The surface this nanobody covers is formed by a helix, the strand that follows it and a neighbouring acidic loop. It belongs to a DUF4177 domain-containing protein from Bacteroides. All structures and binding effects described here are computed, and none has been measured.

Target sequence: MRKVLFIFVLMSLALSAHAQLRTVYCEMIGTGSPSGRSIKISFDFGEQKYYYKASSDNQIVDADGEVIDFSSMIDALNYMANRGWKLHTAFSAAVKGQGGAETYRYILFKEIGNGESIMDGIRLLGEYKQEQKEEKERKQAAEDTKKSGWDDVYK

Starting nanobody, numbered sequentially rather than by an antibody scheme: QVQLVESGGGSVQPGESLRLSCQASGRTISGFAMAWYRQAPGKQRELVARIYTDDVATYGDSAWGRFTISRDNTRNTVYLQMTSLNVEDTAVYYCNGELFGGIFNPRTLTYWGRGTQVTVSS

Backbone model:
Amino acid sequence: MRKVLFIFVLMSLALSAHAQLRTVYCEMIGTGSPSGRSIKISFDFGEQKYYYKASSDNQIVDADGEVIDFSSMIDALNYMANRGWKLHTAFSAAVKGQGGAETYRYILFKEIGNGESIMDGIRLLGEYKQEQKEEKERKQAAEDTKKSGWDDVYK
Amino acid sequence: QVQLVESGGGSVQPGESLRLSCQASGRTISGFAMAWYRQAPGKQRELVARIYTDDVATYGDSAWGRFTISRDNTRNTVYLQMTSLNVEDTAVYYCNGELFGGIFNPRTLTYWGRGTQVTVSS
Repeated sequence: MRKVLFIFVLMSLALSAHAQLRTVYCEMIGTGSPSGRSIKISFDFGEQKYYYKASSDNQIVDADGEVIDFSSMIDALNYMANRGWKLHTAFSAAVKGQGGAETYRYILFKEIGNGESIMDGIRLLGEYKQEQKEEKERKQAAEDTKKSGWDDVYK
Repeated sequence: QVQLVESGGGSVQPGESLRLSCQASGRTISGFAMAWYRQAPGKQRELVARIYTDDVATYGDSAWGRFTISRDNTRNTVYLQMTSLNVEDTAVYYCNGELFGGIFNPRTLTYWGRGTQVTVSS
């Protein structure tokens, strides 16, 4: 009886942990020379809420909200690798009529668990801008509520 | 090899604070992404917070604004500072460590602690 209960508990824990993993993909897109100046690296996580029309808004920012100026596709790849992403495939193509500009596309993947966002450890410029706008709105709403409550108390 | 031992759990009242610690042994944590997960009775284990090797921290929705993850590589320890605790925070809290391999084929090595109980009750 105890042995049967112990086995069910162990099996339940293993199934729960295993059932929480799923594979996700993103595309890392570089435009320009890999060794050159001005390489622009943007990311597509395949979800509309993490995809911005302005390509500059799909670049990764640091903790201060500044776009990270990756020196190469490999520099960006190592940044993603430190967050658990793996390289699935990579290819490049010349952009027609762009004076020798090339577009590099790396398909990355990783497994994520329960409570983990595909964006974990990563923030896009567009996302940062949205967070700053919402924070300003919350602070304004809190100030308006405080002023209203203050007025009520003294009326 | 790598052993993670949580401490600092206990019983507190709503609104109080707790600091959880995770002591690692066998390897230095400087190369690891470290995390706290929790599992409440009858619920699935969920991410609470993670800190990467460059000290970028991320939080699950339930922890945002109330909890802070930090690490001390010299003490080989990861912390979770929990504030404004409520009854929904009652769970077993687990320390987790992940060592990401190279980009091509190395597998991610994953380690778990045994957990520490946090109970928030009036």

At the outset, the binder's CDR2 loop faces the target's Arg83, Glu116, Asp120 and Gly121, while its CDR3 loop lies across the helix and strand between target Leu77 and Leu87. Each trial modifies the running best, initially this design, and is compared with it.

The first trial changes threonine 53 to leucine in CDR2 and threonine 108 to proline in CDR3, and computed binding goes down sharply. The threonines only graze the target's Asn82 and Lys86, respectively, and the variant cannot be placed reliably. Such light contacts do not explain the loss, though altered loop shapes might.

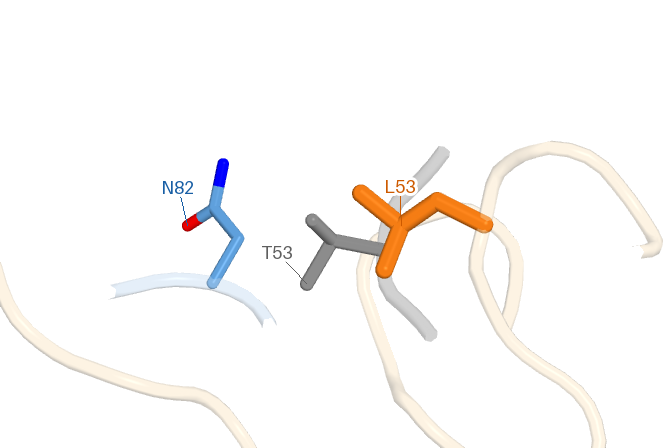
Threonine 53 to leucine near target Asn82, with the old side chain gray, the new one orange and the target residue blue. Only one of the repeated predictions is pictured each time, with dashes for its possible hydrogen bonds; only those that persist from model to model count as bonds in the text.

With arginine 50 to isoleucine and tyrosine 52 to glutamate, both in CDR2, the nanobody is much less likely to bind, by the model. Binder Arg50 forms salt bridges with target Glu116 and Asp120, while binder Tyr52 rests against target Arg83, Asp120 and Gly121 and hydrogen bonds to Asp120. No dependable pose emerges for the variant. Removing a positive charge and adding a negative one probably suits the acidic loop poorly.

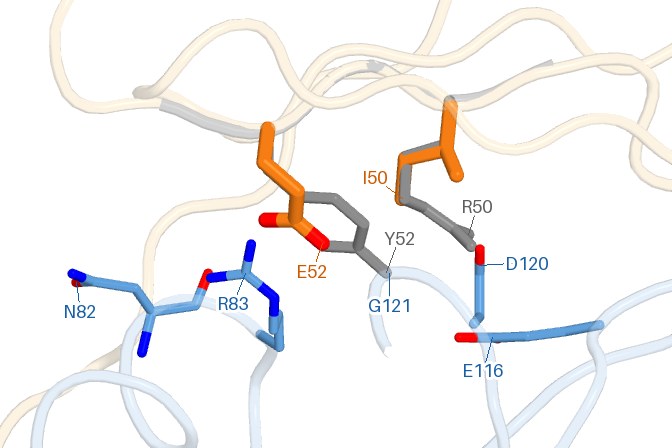
Arginine 50 to isoleucine and tyrosine 52 to glutamate, laid onto the earlier pose beside target Arg83, Glu116 and Asp120.

The next trial takes arginine 50 to lysine and tyrosine 52 to tryptophan. Computed binding goes down, and the new contacts are uncertain. Keeping a positive charge and an aromatic ring may soften the loss. Even so, lysine lacks arginine's broad, hydrogen-bonding guanidinium group, and tryptophan is bulkier than tyrosine and has no hydroxyl to offer target Asp120.

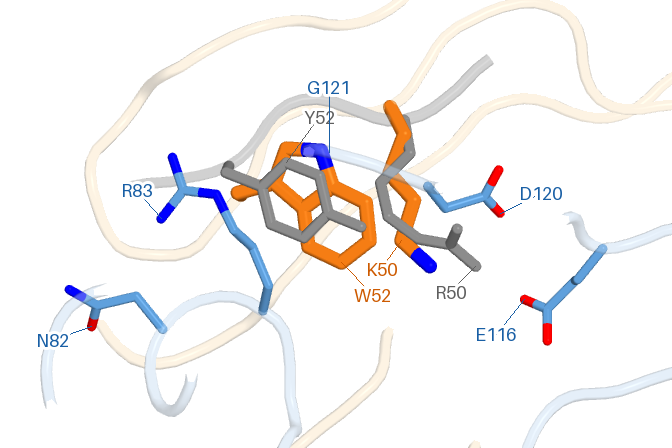
Arginine 50 to lysine and tyrosine 52 to tryptophan, with target Arg83, Glu116 and Asp120.

Combining tyrosine 52 to serine with isoleucine 103 to valine and phenylalanine 104 to tyrosine sends computed binding far down. In CDR3, binder Ile103 lies against target Leu77, Ala81, Lys86 and Leu87, and binder Phe104 also meets Leu87. The variant has no clear placement. Two side chains shrink and the third becomes more polar, so lost nonpolar contact is a plausible cause.

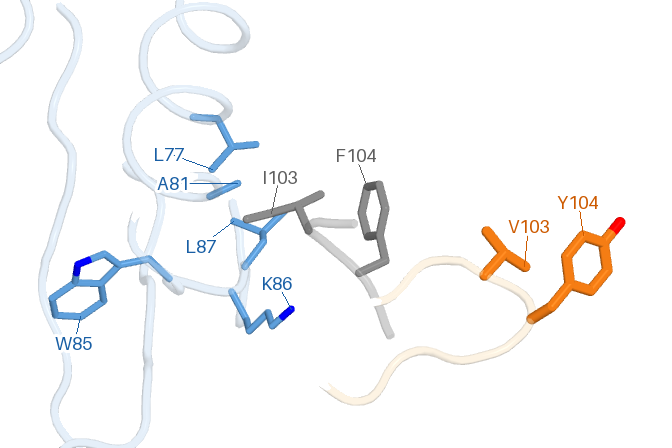
Isoleucine 103 to valine and phenylalanine 104 to tyrosine, laid onto the earlier pose by target Leu77, Ala81 and Leu87.

Changing aspartate 55 to asparagine and threonine 58 to tyrosine in CDR2, with leucine 109 to glutamate in CDR3, makes computed binding go up. Binder position 58 gives up a hydrogen bond to target Asp120, but its new ring lies against both Ser117 and Asp120. Binder Trp112 also gains contact with target His18. Positions 55 and 109 make no lasting contact before or after, so the ring's wider coverage is a reasonable explanation, although the trial does not isolate it. All three substitutions are carried forward.

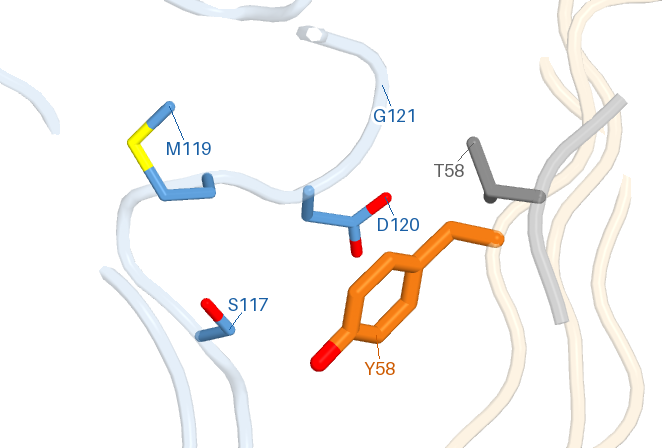
Threonine 58 to tyrosine beside target Ser117, Met119, Asp120 and Gly121.

Threonine 53 to aspartate, paired with glutamate 98 to glutamine in CDR3, leaves the nanobody more likely to bind, by the model. In the running best, binder Thr53 hydrogen bonds to target Asn82, whereas the aspartate has no steady partner, nor does either residue at 98. The pose shifts: binder Leu47 and Arg50 lose their contacts with target Glu116, and binder Tyr52 no longer presses against target Asp120. These contacts do not account for the gain. Both substitutions join the running best.

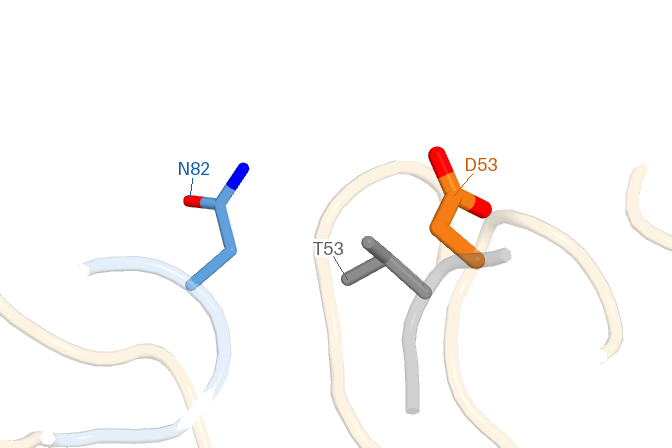
Threonine 53 to aspartate near target Asn82.

Within CDR3, isoleucine 103 to proline and asparagine 105 to aspartate together send computed binding up. The proline keeps contact with target Leu77 and Ala81 and restores a backbone hydrogen bond with target Leu87 that the starting design has. Binder position 105 goes from brushing target Lys86 to bonding with it through the backbone. Binder Arg50 regains its bridge to target Glu116, and Tyr52 settles back against target Asp120. Proline may stiffen the loop in a useful shape, and aspartate may complement the lysine's charge. The pair is kept.

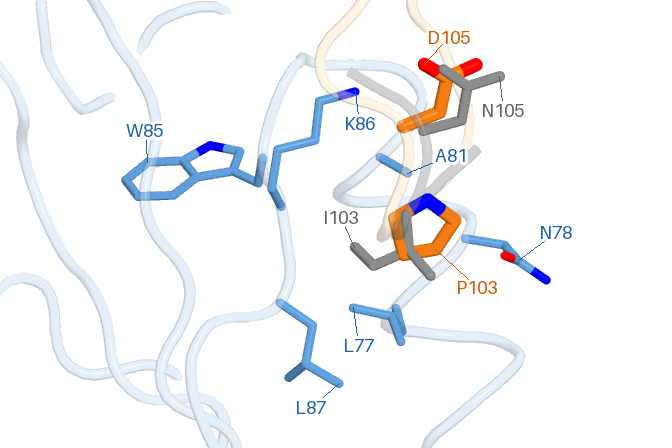
Isoleucine 103 to proline and asparagine 105 to aspartate, with target Leu77, Ala81, Lys86 and Leu87.

The following trial makes three substitutions, tyrosine 52 to proline, tyrosine 58 to valine and glycine 102 to asparagine, and computed binding goes down steeply. Both binder rings that cover target Asp120 disappear, as does the CDR3 glycine whose backbone bonds to target Lys86. The variant's position is unresolved, so lost surface and distorted loops both remain possible causes.

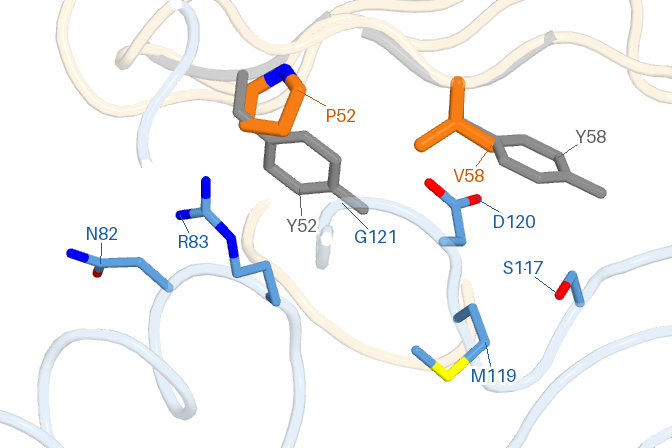
Tyrosine 52 to proline and tyrosine 58 to valine, laid onto the earlier pose near target Arg83, Ser117 and Asp120.

With tyrosine 52 to phenylalanine and proline 103 to leucine, the model finds the nanobody far less likely to bind. Phenylalanine still touches target Arg83, Asp120 and Gly121, and leucine still touches target Leu77 and Ala81. However, the hydrogen bonds to target Asp120 and Leu87 vanish, and binder Val56 parts from target Arg123. This suggests that nonpolar contact alone is insufficient at one or both sites.

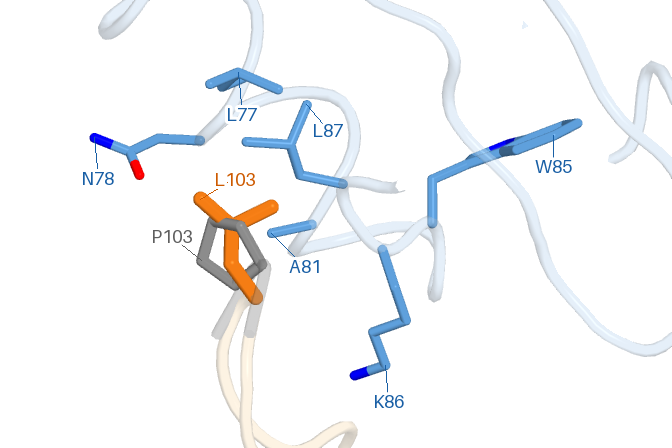
Proline 103 to leucine among target Leu77, Ala81 and Leu87.

Arginine 50 to tyrosine, together with proline 106 to tryptophan in CDR3, takes computed binding far down. A neutral tyrosine cannot reproduce the salt bridges to target Glu116 and Asp120. Binder Pro106 hardly reaches target Lys86, but it may help shape its loop. No trustworthy pose is available to test either explanation.

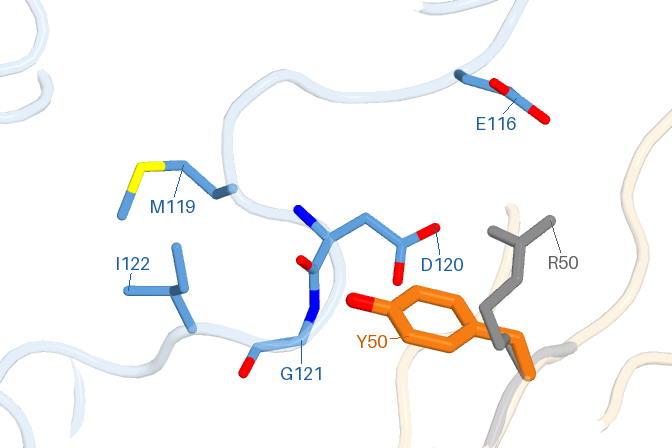
Arginine 50 to tyrosine, laid onto the earlier pose beside target Glu116 and Asp120.

Returning tyrosine 58 to threonine while changing phenylalanine 100 to serine makes computed binding go down. The threonine hydrogen bonds to target Asp120 and the Gly121 backbone. In CDR3, a ring spanning target Asn82, Arg83 and Gly84 gives way to a serine that bonds to target Lys86 and the Ala81 backbone. Binder Tyr52, Val56 and Gly101 also lose contacts. The new hydrogen bonds apparently fail to repay these losses, perhaps because polar groups must shed water to form them.

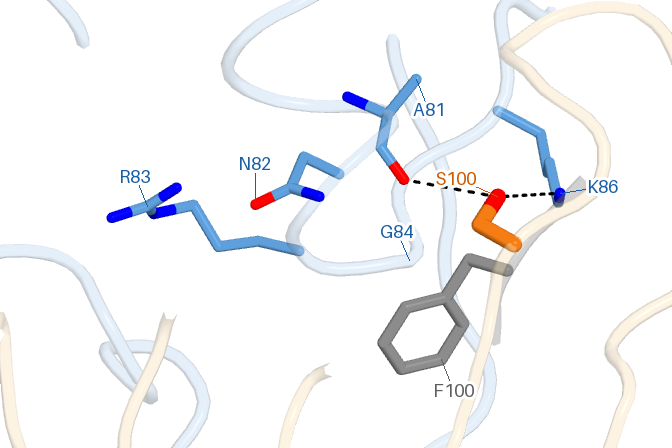
Phenylalanine 100 to serine with target Ala81, Asn82, Arg83, Gly84 and Lys86.

Tyrosine 52 to phenylalanine and proline 103 to leucine recur, now with phenylalanine 100 to leucine, and the nanobody is much less likely to bind, by the model. Besides the hydroxyl near target Asp120 and the proline near target Leu87, it loses the ring over target Arg83, and no convincing complex is predicted. The recurring pair already fares badly alone, so this says little about position 100.

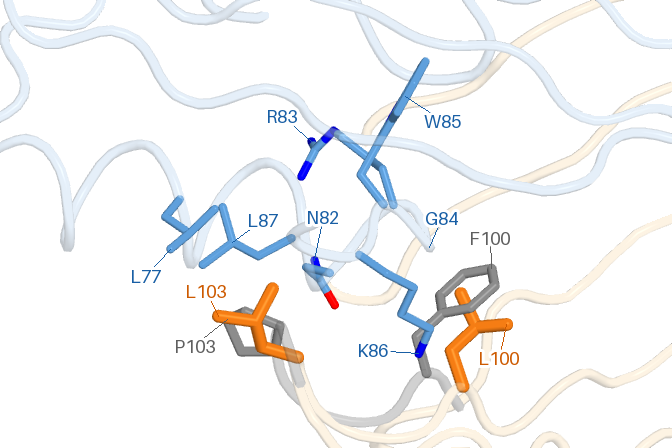
Proline 103 to leucine and phenylalanine 100 to leucine near target Leu77, Arg83 and Leu87.

After asparagine 55 to isoleucine and aspartate 105 to glutamine, computed binding goes down sharply. Binder Asn55 only skims target Ala63, whereas isoleucine lies against target Gly121 and Arg123, and binder Ala57 gains contact with target Asp120. Meanwhile, binder Val56 leaves target Ala63 and Gly121, and Arg50 loses its bridge to target Glu116. The glutamine keeps the backbone bond to target Lys86 but carries no charge. Displaced CDR2 contacts, weaker attraction to the lysine, or both may outweigh the added contact.

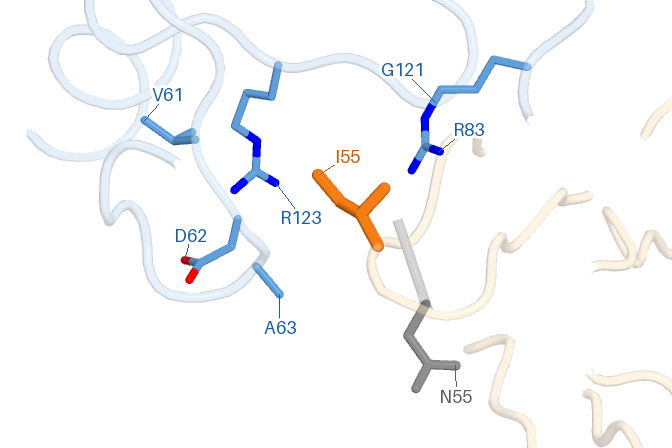
Asparagine 55 to isoleucine beside target Ala63, Gly121 and Arg123.

Another trial changes tyrosine 58 to methionine and aspartate 105 to tyrosine, and computed binding goes down by a wide margin. Methionine meets target Asp120 and Gly121 instead of Ser117 and Asp120, and binder Val56 loses touch with target Arg123. The backbone bond from position 105 to target Lys86 again survives, so any cost there probably comes from side-chain charge or bulk. A flexible methionine may also be a poor replacement for a flat ring.

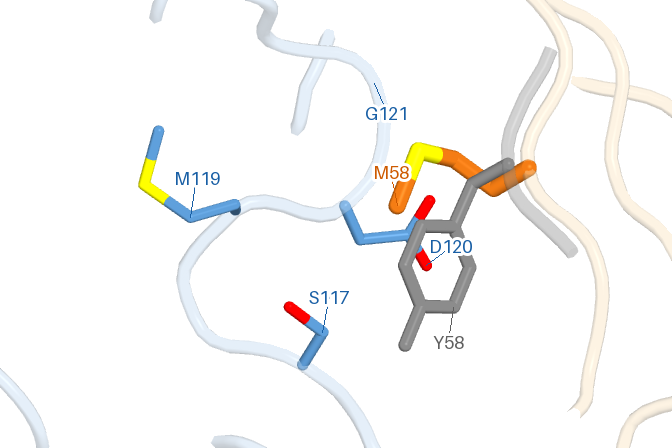
Tyrosine 58 to methionine with target Ser117, Asp120 and Gly121.

Tyrosine 52 to asparagine with asparagine 55 to histidine makes the nanobody far less likely to bind, by the model. Its placement on the target is doubtful. Asparagine can form hydrogen bonds but is probably too short to span target Arg83, Asp120 and Gly121 as tyrosine does. The part played by histidine, at a position near target Ala63, cannot be separated.

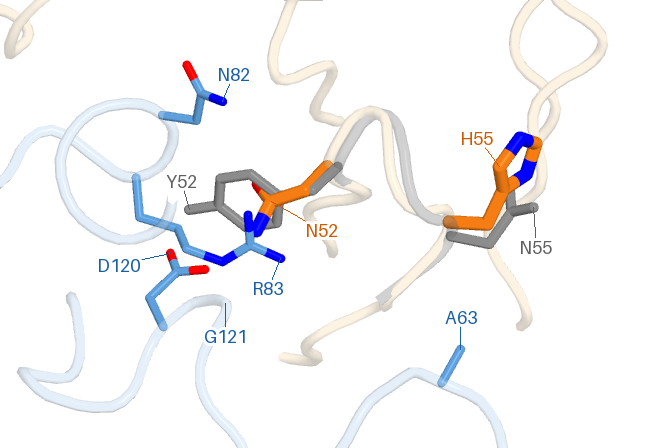
Tyrosine 52 to asparagine and asparagine 55 to histidine, laid onto the earlier pose by target Ala63, Arg83 and Asp120.

When tyrosine 58 to threonine accompanies leucine 99 to arginine and phenylalanine 100 to leucine, computed binding goes down. Threonine again bonds to target Asp120 and Gly121 while giving up Ser117, and CDR3 position 99 makes no steady contact in either form. Binder Leu100 touches only target Arg83, where the ring also covers Asn82 and Gly84, and binder Arg50 loses its bridge to target Glu116. Reduced aromatic coverage is again a plausible cause.

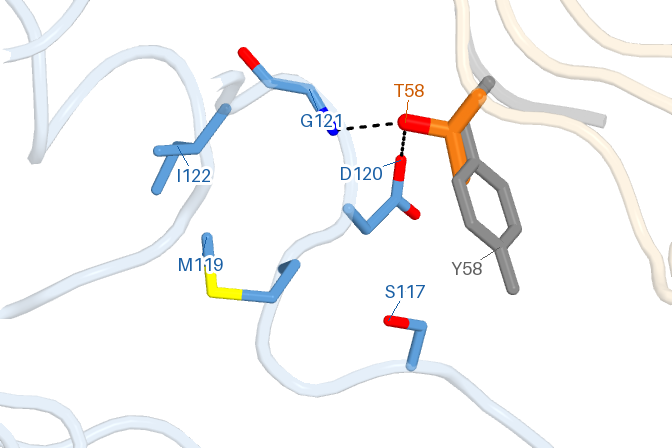
Tyrosine 58 to threonine beside target Ser117, Asp120 and Gly121.

The best design overall comes from the seventh trial, and by the model it is far more likely to bind than the start. It carries threonine 53 to aspartate, aspartate 55 to asparagine, threonine 58 to tyrosine, glutamate 98 to glutamine, isoleucine 103 to proline, asparagine 105 to aspartate and leucine 109 to glutamate. Its interface is predicted with confidence.

Final nanobody sequence: QVQLVESGGGSVQPGESLRLSCQASGRTISGFAMAWYRQAPGKQRELVARIYDDNVAYYGDSAWGRFTISRDNTRNTVYLQMTSLNVEDTAVYYCNGQLFGGPFDPRTETYWGRGTQVTVSS

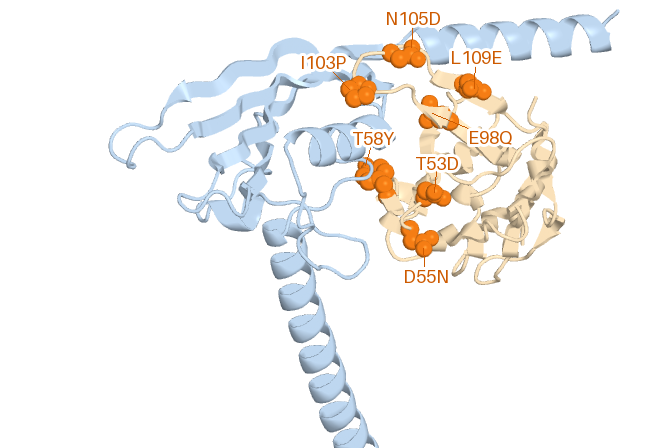
The whole final complex, with the target pale blue, the binder pale orange and side chains that differ from the start as orange spheres.

Because every trial combines substitutions, preferences at single positions are inferences. Opposite the target's acidic loop, the predictions favor arginine at binder position 50 to bridge Glu116 and Asp120, tyrosine at 52 to supply both a ring and a hydrogen bond, and tyrosine at 58 to cover target Ser117 and Asp120. Around them, binder Tyr37 in the framework bonds to target Glu116, binder Asp54 pairs with target Arg83, and binder Val56 meets target Ala63, Gly121 and Arg123, though no trial varies these three.

Over the helix and strand, the predictions favor phenylalanine at binder position 100, proline at 103 and aspartate at 105, with Phe104 resting on target Leu87. Much of this recognition runs through the backbone: binder Gly101, Gly102 and Asp105 bond to target Lys86, and binder Pro103 to target Leu87. The predictions disfavor removing the charges at 50 and 105, replacing the tyrosine at 52 even with another aromatic residue, trading broad rings for small polar or flexible side chains, and adding nonpolar contact at the expense of neighbouring interactions.